Side-chain swaps in a minibinder against Funneliformis 13461_t:CDS:1

The target is 13461_t:CDS:1 from Funneliformis, possibly a single domain of it.

Target sequence: MARRQDIQYILTNIDIDAVQNLPFNNDAQSVAAFARNRRIQRIITGRSLMERNVKREVTRILRSQNRYLTSIITLRLWRNCPNLRRQEFIRLAHAANSINRAMLPPRTMGFGNLMVSINIPQETRTEFESNLFHGVEF

Starting binder sequence: SLTVDELYDEFAEIQHRYVLAGGDLDLFREVEREFRRAERDYLRTGDFERFSRALSELAARIAA

Modelled complex:
């Protein structure tokens, strides 16, 4: 449960440059590989990439993880992010999704042994909180 | 038409507003389950138009 005091405290102490930094040095292959290794496979979005940075900052500021506050803070900071920087996050996400989609078996092609971890769902303990904000532990 | 990112951002904003307005949590949970089903279907089929329509219908249920 998020309180208004916690949100304002985080916003006062958060490092905006850290939040707006492109993850994995803007390397789509690294982003794609990281996403493939997660238990729950999700679509990668530009905001979800920023959310990883926000999660690190929220954890640093509060000295504990808080998925709900991370999601709320991310929505606020994404909305206020300069458009050019948002587009860089979006392009990185789209490139990573394209890499991972290209690893799926072709429908009309013959059989191939592809890595199938992308399509193997796994249980998550925070499904409610994750579903509330579409959070990705990216 | 919306991109994947725009669709997700718009849906997240609607969900956020619904929760902040004191929305019915049982309905919210139902909408989330249906959203995750639609997302899995999209990952499997690549049918963006169907996914977009599904999210628009879900958003309408909680956008009141």
């Amino acid at each position: 449960m998020a309180r208004r005091q916690d949100i304002q405290y985080i916003l006062t102490n958060i490092d905006i440059d850290a939040v707006q930094n492109l993850p994995f040095n803007n390397d789509a292959q690294s982003v794609a590989a990281f996403a493939r290794n997660r238990r729950i496979q999700r679509i990668i979005t530009g905001r979800s990439l920023m959310e990883r940075n926000v999660k690190r900052e929220v954890t640093r500021i509060l000295r504990s993880q808080n998925r709900y506050l991370t999601s709320i803070i991310t929505l606020r900071l994404w909305r206020n992010c300069p458009n050019l920087r948002r587009q860089e996050f979006i392009r990185l996400a789209h490139a990573a999704n394209s890499i991972n989609r290209a690893m799926l078996p072709p429908r009309t092609m013959g059989f191939g042994n592809l890595m199938v971890s992308i399509n193997i769902p796994q249980e998550t303990r925070t499904e409610f909180e994750s579903n509330l904000f579409h959070g990705v532990e990216f | 038409s919306l991109t994947v990112d725009e669709l997700y951002d718009e849906f997240a904003e609607i969900q956020h507003r619904y929760v902040l307005a004191g929305g019915d949590l049982d309905l919210f949970r139902e909408v989330e389950r249906e959203f995750r089903r639609a997302e899995r279907d999209y990952l499997r089929t690549g049918d963006f138009e169907r996914f977009s329509r599904a999210l628009s219908e879900l958003a309408a249920r909680i956008a009141a």

All structures and binding outcomes here come from computation rather than experiment.

1. With Glu39→Pro, the binder is predicted to bind the target far less readily. Glu39, in the binder's second helix, rests against target Arg42, whereas the proline candidate has no reliable placement on the target. Proline lacks the backbone NH that a helix uses for hydrogen bonding, so it probably distorts the helix as well as changing the contact. The starting design remains the incumbent.

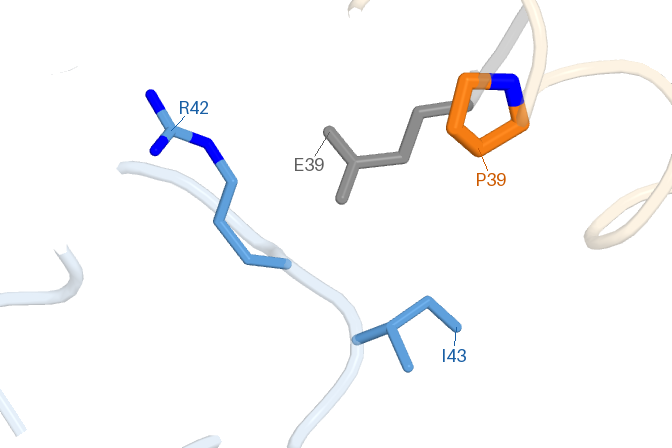
Glu39→Pro beside target Arg42 and Ile43, overlaid on the earlier pose, with the old side chain gray, the new one orange and target residues blue. These views use one predicted model apiece and draw its polar contacts as dashes; a bond that most other predictions lack is treated as absent in the text.

2. The Glu13→Lys candidate looks, in prediction, like a worse binder than the incumbent. Glu13, in the binder's first helix, forms a salt bridge with target Arg79. Lysine would turn that attraction into repulsion between positive charges, which may be why no dependable complex emerges. Glu13 is retained.

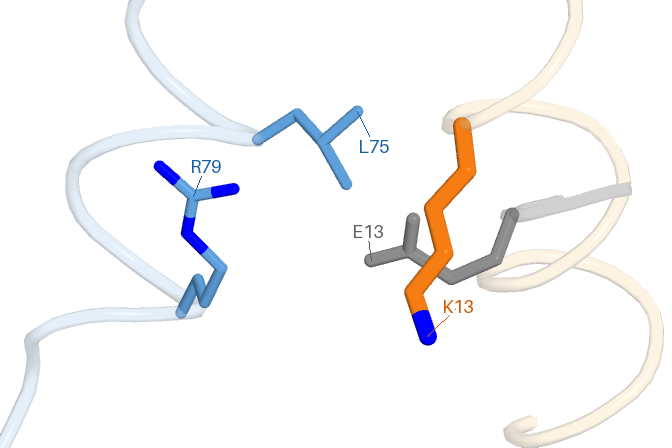
Glu13→Lys with target Leu75 and Arg79.

3. Once Phe28→Trp and Phe35→Trp are made together, binding is expected to decrease relative to the incumbent. Both positions lie in the binder's second helix, where Phe28 meets target Leu132 and Phe35 meets target His134. The candidate's pose is uncertain. The larger indole rings may fit poorly, but the loss cannot be assigned to either swap, and neither is kept.

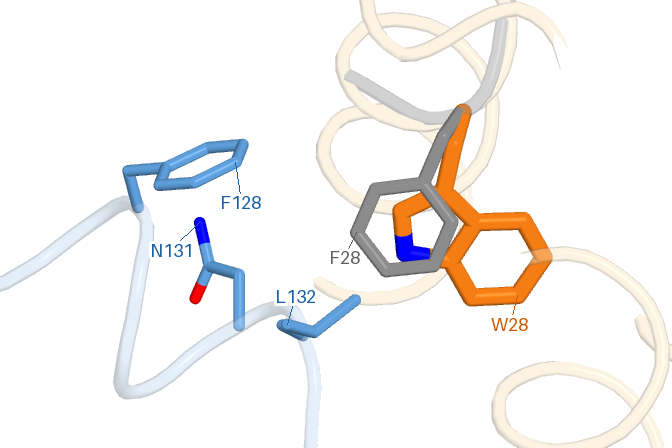
Phe28→Trp overlaid on the earlier pose, near target Phe128, Asn131 and Leu132.

4. Carrying Phe35→Met, the binder is predicted to engage the target less readily. The ring that lies against target His134 gives way to a flexible chain with no lasting partner. The binder shifts and its Glu13 gains contact with target Leu75, apparently too little to make up for the lost aromatic packing. Phe35 stays.

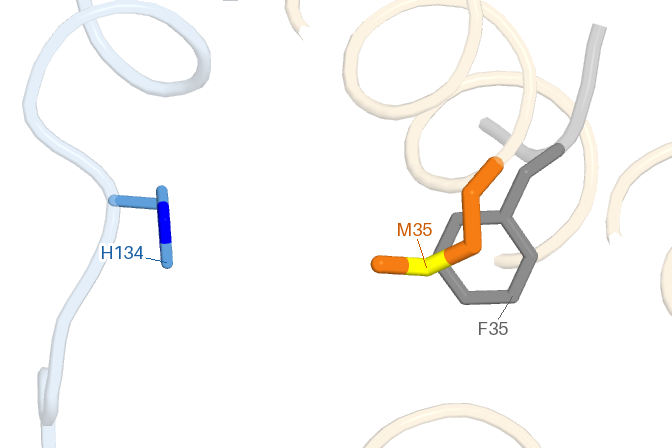
Phe35→Met beside target His134.

5. As modelled, the Glu32→Pro candidate looks like a far worse binder than the incumbent. Binder Glu32 sits against target Asn131, and after the swap no binding position can be assigned with confidence. As at position 39, proline within the second helix probably disturbs the backbone, so the result says little about the need for glutamate itself. The swap is dropped.

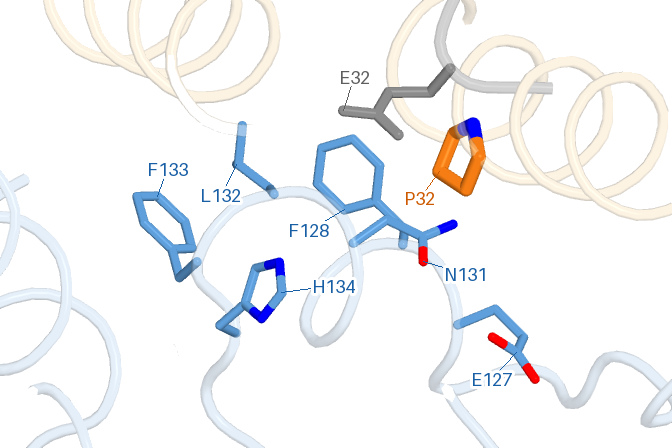
Glu32→Pro with target Glu127, Phe128 and Asn131 through His134.

6. With Arg29→Glu in place, binding is expected to increase relative to the incumbent. Arg29, in the binder's second helix, leans on target Phe128, whereas Glu29 forms a salt bridge with target Arg67 and a hydrogen bond to target Tyr68. The pose moves, bringing binder Phe28 against target Tyr68 and binder Glu13 against target Leu75, and adding a backbone hydrogen bond between binder Tyr8 and target Arg47. Reversing the charge plausibly lets the helix settle beside an arginine that would otherwise repel it. This candidate becomes the incumbent.

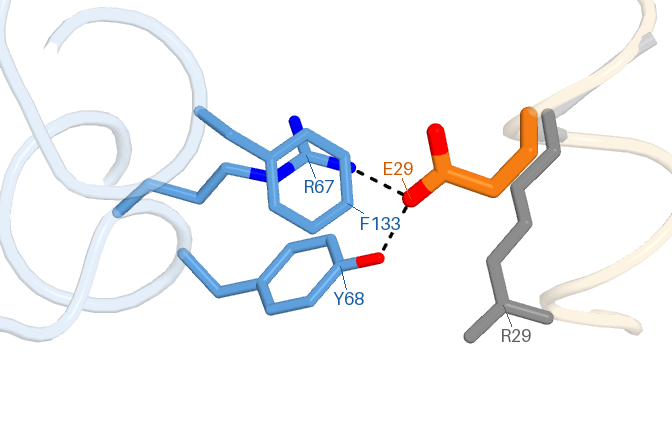
Arg29→Glu with target Arg67, Tyr68 and Phe133, the earlier binder overlaid on the new pose.

7. Given Tyr8→Phe and Arg36→Asp, the binder is predicted to bind far less readily. In the incumbent's first helix, Tyr8 lies against target Ile43 and Thr45 and makes the backbone hydrogen bond with target Arg47. In its second helix, Arg36 contacts target Arg42 despite their shared charge. The swaps remove a hydroxyl and replace a long basic chain with a short acid, leaving no trustworthy pose. Their effects cannot be separated here, and both are discarded.

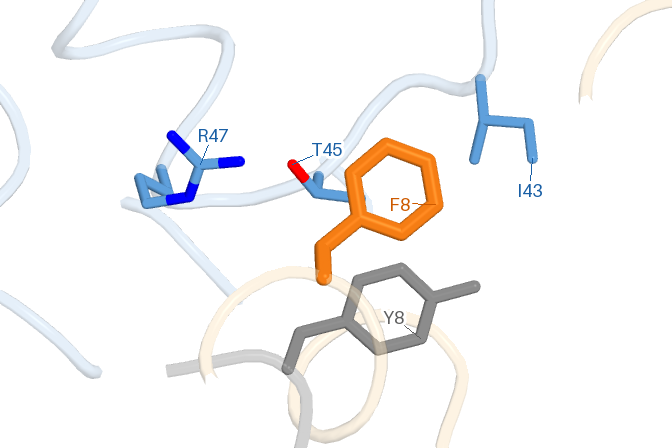
Tyr8→Phe with target Ile43, Thr45 and Arg47.

8. The Phe28→Ile candidate is computed to be a much worse binder than the incumbent. Binder Phe28 rests on target Tyr68, but isoleucine finds no persistent contact, and the binder moves so that its Leu43 meets target Arg42. Hydrophobic character alone seems insufficient, and the flat ring and reach of phenylalanine may suit this pose better than a branched chain. Phe28 is retained.

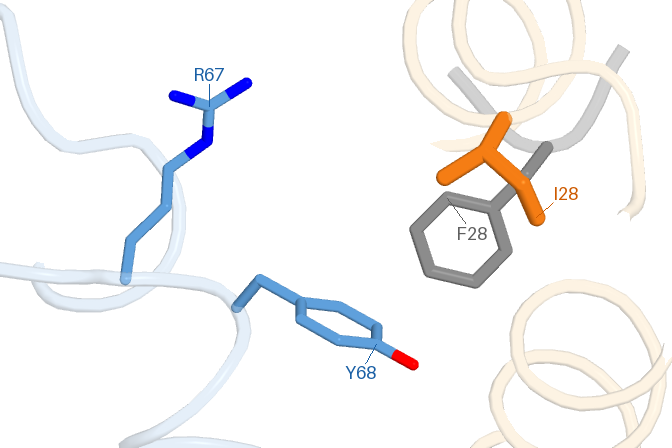
Phe28→Ile with target Arg67 and Tyr68.

9. Once Val4→Tyr and Val19→Asp are introduced, binding is expected to fall sharply relative to the incumbent. Both sit in the binder's first helix, where Val4 only grazes target Ile43 and Thr45 and Val19 has no regular target partner. The candidate cannot be placed reliably, and these sparse contacts do not explain why. Added bulk or aspartate's low helix propensity might contribute. Both valines stay.

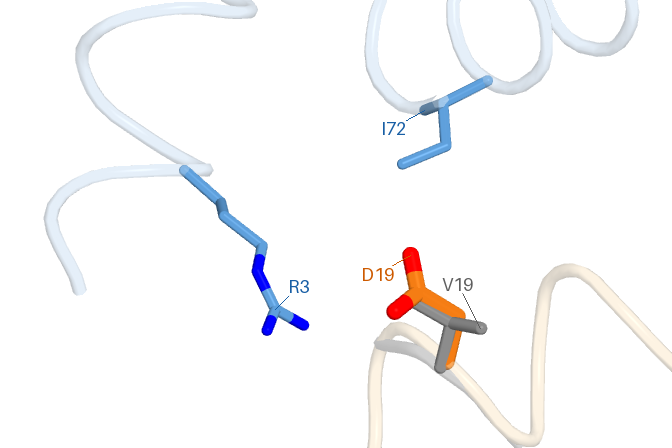
Val19→Asp overlaid on the earlier pose, with target Arg3 and Ile72.

10. With Glu29→Arg and Leu43→Ala, the binder is predicted to bind much less readily. The first swap removes the carboxylate that engages target Arg67 and Tyr68. The second truncates a leucine in the binder's second helix that nestles against target Gln41 and Ile43 and shares a backbone-to-backbone hydrogen bond with target Phe111. No convincing pose results. Undoing candidate 6 probably costs something and lost packing may add to it, but their shares are unknown. Neither swap is kept.

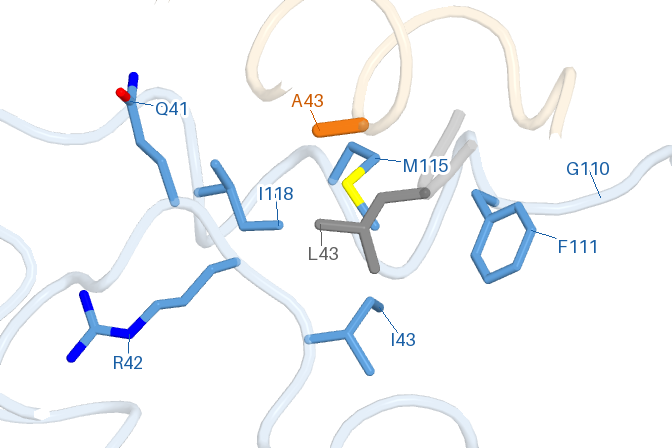
Leu43→Ala with target residues including Gln41, Arg42, Ile43 and Phe111.

11. The candidate combining Arg36→Glu and Leu43→Val looks, by computation, like a far worse binder than the incumbent. Binder Arg36 and Leu43 both contact the target loop running from Gln41 to Ile43, and with both replaced the binding geometry is unresolved. Glutamate could in principle pair with target Arg42, but no net benefit appears. Valine is shorter than leucine and less suited to helices, so either swap could be responsible. The incumbent stands.

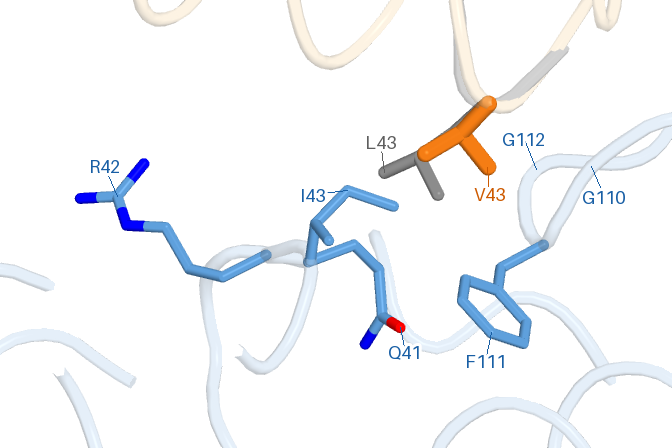
Leu43→Val overlaid on the earlier pose, with target Gln41 through Ile43 and Gly110 through Gly112.

12. After Val4→Asn and Glu13→Ala, binding is expected to drop well below that of the incumbent. Binder Val4 merely brushes the target, but binder Glu13 lies along target Leu75 and Arg79 and forms a salt bridge with the latter. The candidate has no dependable pose. Loss of the bridge is a plausible cause, consistent with candidate 2, although the polar asparagine may also matter. Both swaps are set aside.

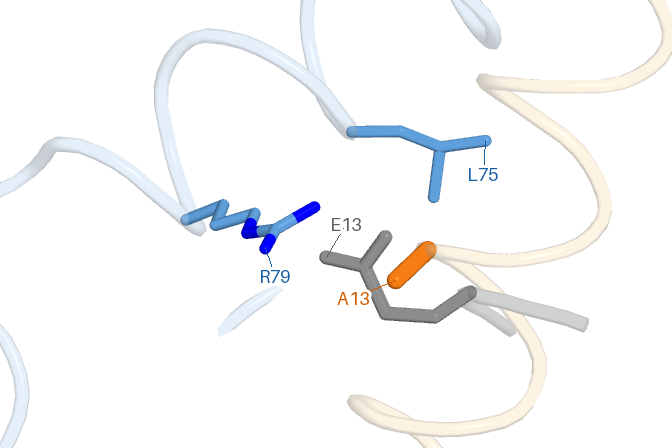
Glu13→Ala with target Leu75 and Arg79.

13. Bearing Asp5→Glu and Leu43→Ile, the binder is predicted to bind the target far more readily. Glu5, in the first helix, keeps the contacts of the shorter aspartate, lying against target Thr45 and Ile90 and hydrogen bonding to the backbone of target Gly46. Binder Ile43 touches target Arg42 in addition to target Gln41 and Ile43, while the pose shifts and the backbone bond to target Phe111 disappears. The longer acid and the differently branched hydrophobe may seat the binder better along this target loop, but neither can be credited alone. Both join Glu29 in the new incumbent.

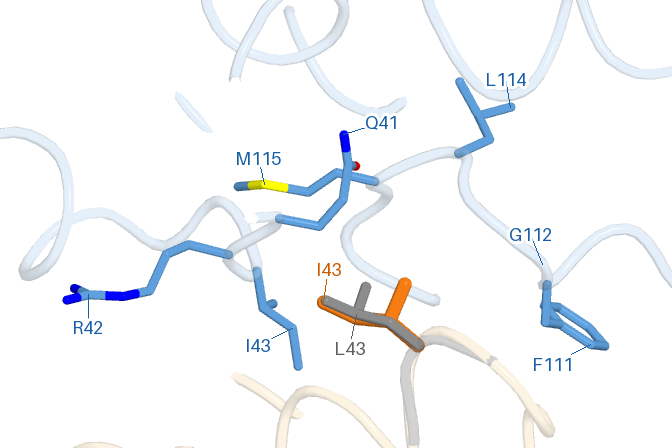
Leu43→Ile with target residues including Gln41, Arg42, Ile43 and Phe111, the earlier binder overlaid on the new pose.

14. In prediction, the Arg36→Asp candidate looks like a far worse binder than the incumbent. Binder Arg36 still lies against target Arg42, and exchanging this like-charge pair for opposite charges leaves no credible pose. This time the swap is isolated, and the result agrees with candidates 7 and 11, which also place an acid here. Arginines can pack together through their long chains and flat guanidinium groups, and such contact may outweigh the repulsion. Arg36 stays.

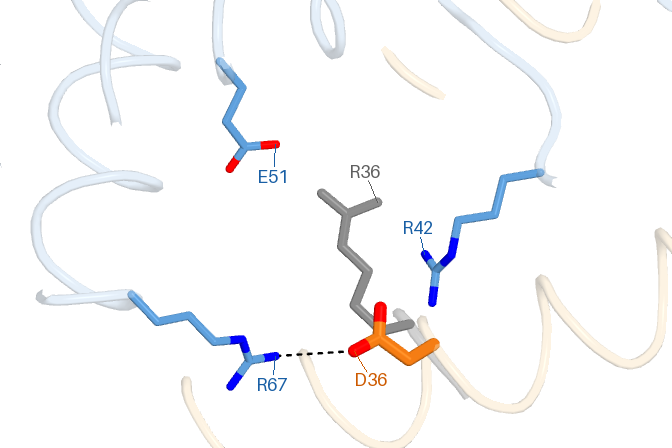
Arg36→Asp with target Arg42, Glu51 and Arg67.

15. Once Glu29→Trp is made, binding is expected to decrease relative to the incumbent. In the incumbent's pose, binder Glu29 no longer bridges to target Arg67 and only skims target Tyr68. Tryptophan reaches target Phe138 in a shifted arrangement that also sets binder Phe28 against target Phe133. These new aromatic contacts may come at the price of a poorer overall fit. The swap is not adopted.

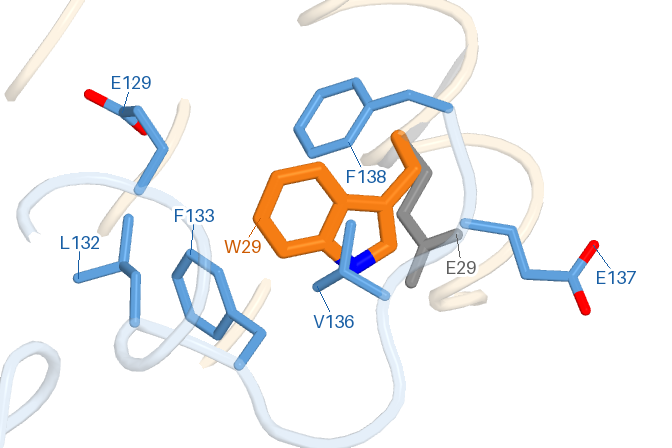
Glu29→Trp with target residues including Leu132, Phe133 and Phe138, the earlier binder overlaid on the new pose.

16. With Glu29→Met, the binder is predicted to bind far less readily. Methionine makes no sustained target contact in place of glutamate's glancing one with target Tyr68, and the pose moves. So small a change in contacts does not explain so large a loss. Because glutamate outperforms arginine, tryptophan and methionine here, its negative charge may help orient the binder toward the arginine-rich site. Glu29 is retained.

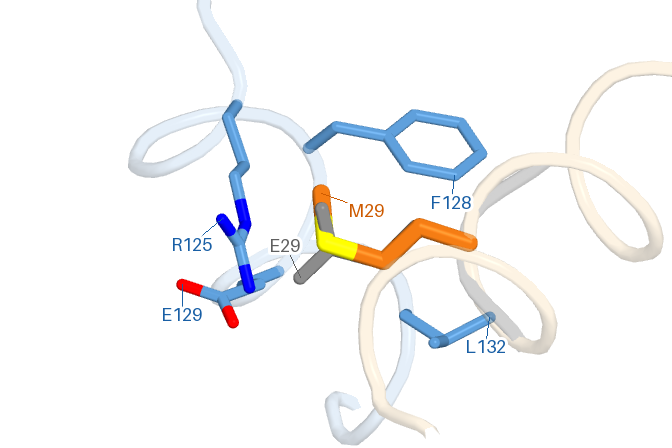
Glu29→Met with target Arg125, Phe128, Glu129 and Leu132, the earlier binder overlaid on the new pose.

The best design overall is candidate 13, which differs from the start by Asp5→Glu, Arg29→Glu and Leu43→Ile. It is predicted to bind far better than the starting design, and its interface is modelled with confidence.

Final binder sequence: SLTVEELYDEFAEIQHRYVLAGGDLDLFEEVEREFRRAERDYIRTGDFERFSRALSELAARIAA

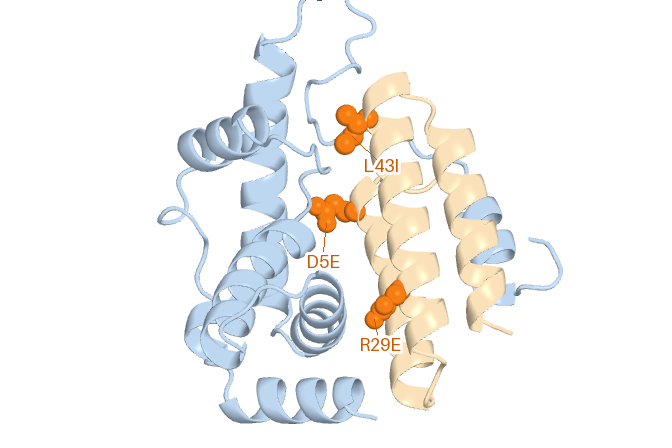
The final complex, with the target pale blue, the binder pale orange and the side chains that differ from the start as orange spheres.

The predictions favor a binder that holds the target loop from Gln41 to Thr45 with two helices. On the first helix, acids and rings carry the interface. Binder Glu5 meets target Thr45, Ile90 and the Gly46 backbone, binder Asp9 hydrogen bonds to target Trp78, and binder Glu13 pairs with target Arg79. Binder Tyr8 covers target Ile43 and Thr45, and binder His16 rests on target Leu75.

On the second helix, the favored design sets Arg36 against target Arg42, Glu39 against target Arg42 and Ile43 with a hydrogen bond to the latter's backbone, and Tyr42 against target Ile43. Isoleucine at binder position 43 spans target Gln41 to Ile43, although its advantage is seen only together with Glu5. Binder Asp9, His16 and Tyr42 are never varied, so their roles rest on modelled contacts alone. The predictions also prefer glutamate at binder position 29 and, in earlier poses, phenylalanine at 28 and 35, though none is a main contact in the final complex.

The predictions disfavor proline within the binder's second helix, a positive charge at position 13, isoleucine at 28, methionine at 35, and tryptophan or methionine at 29. They also disfavor an acid at 36, most clearly aspartate, however attractive it looks opposite a target arginine.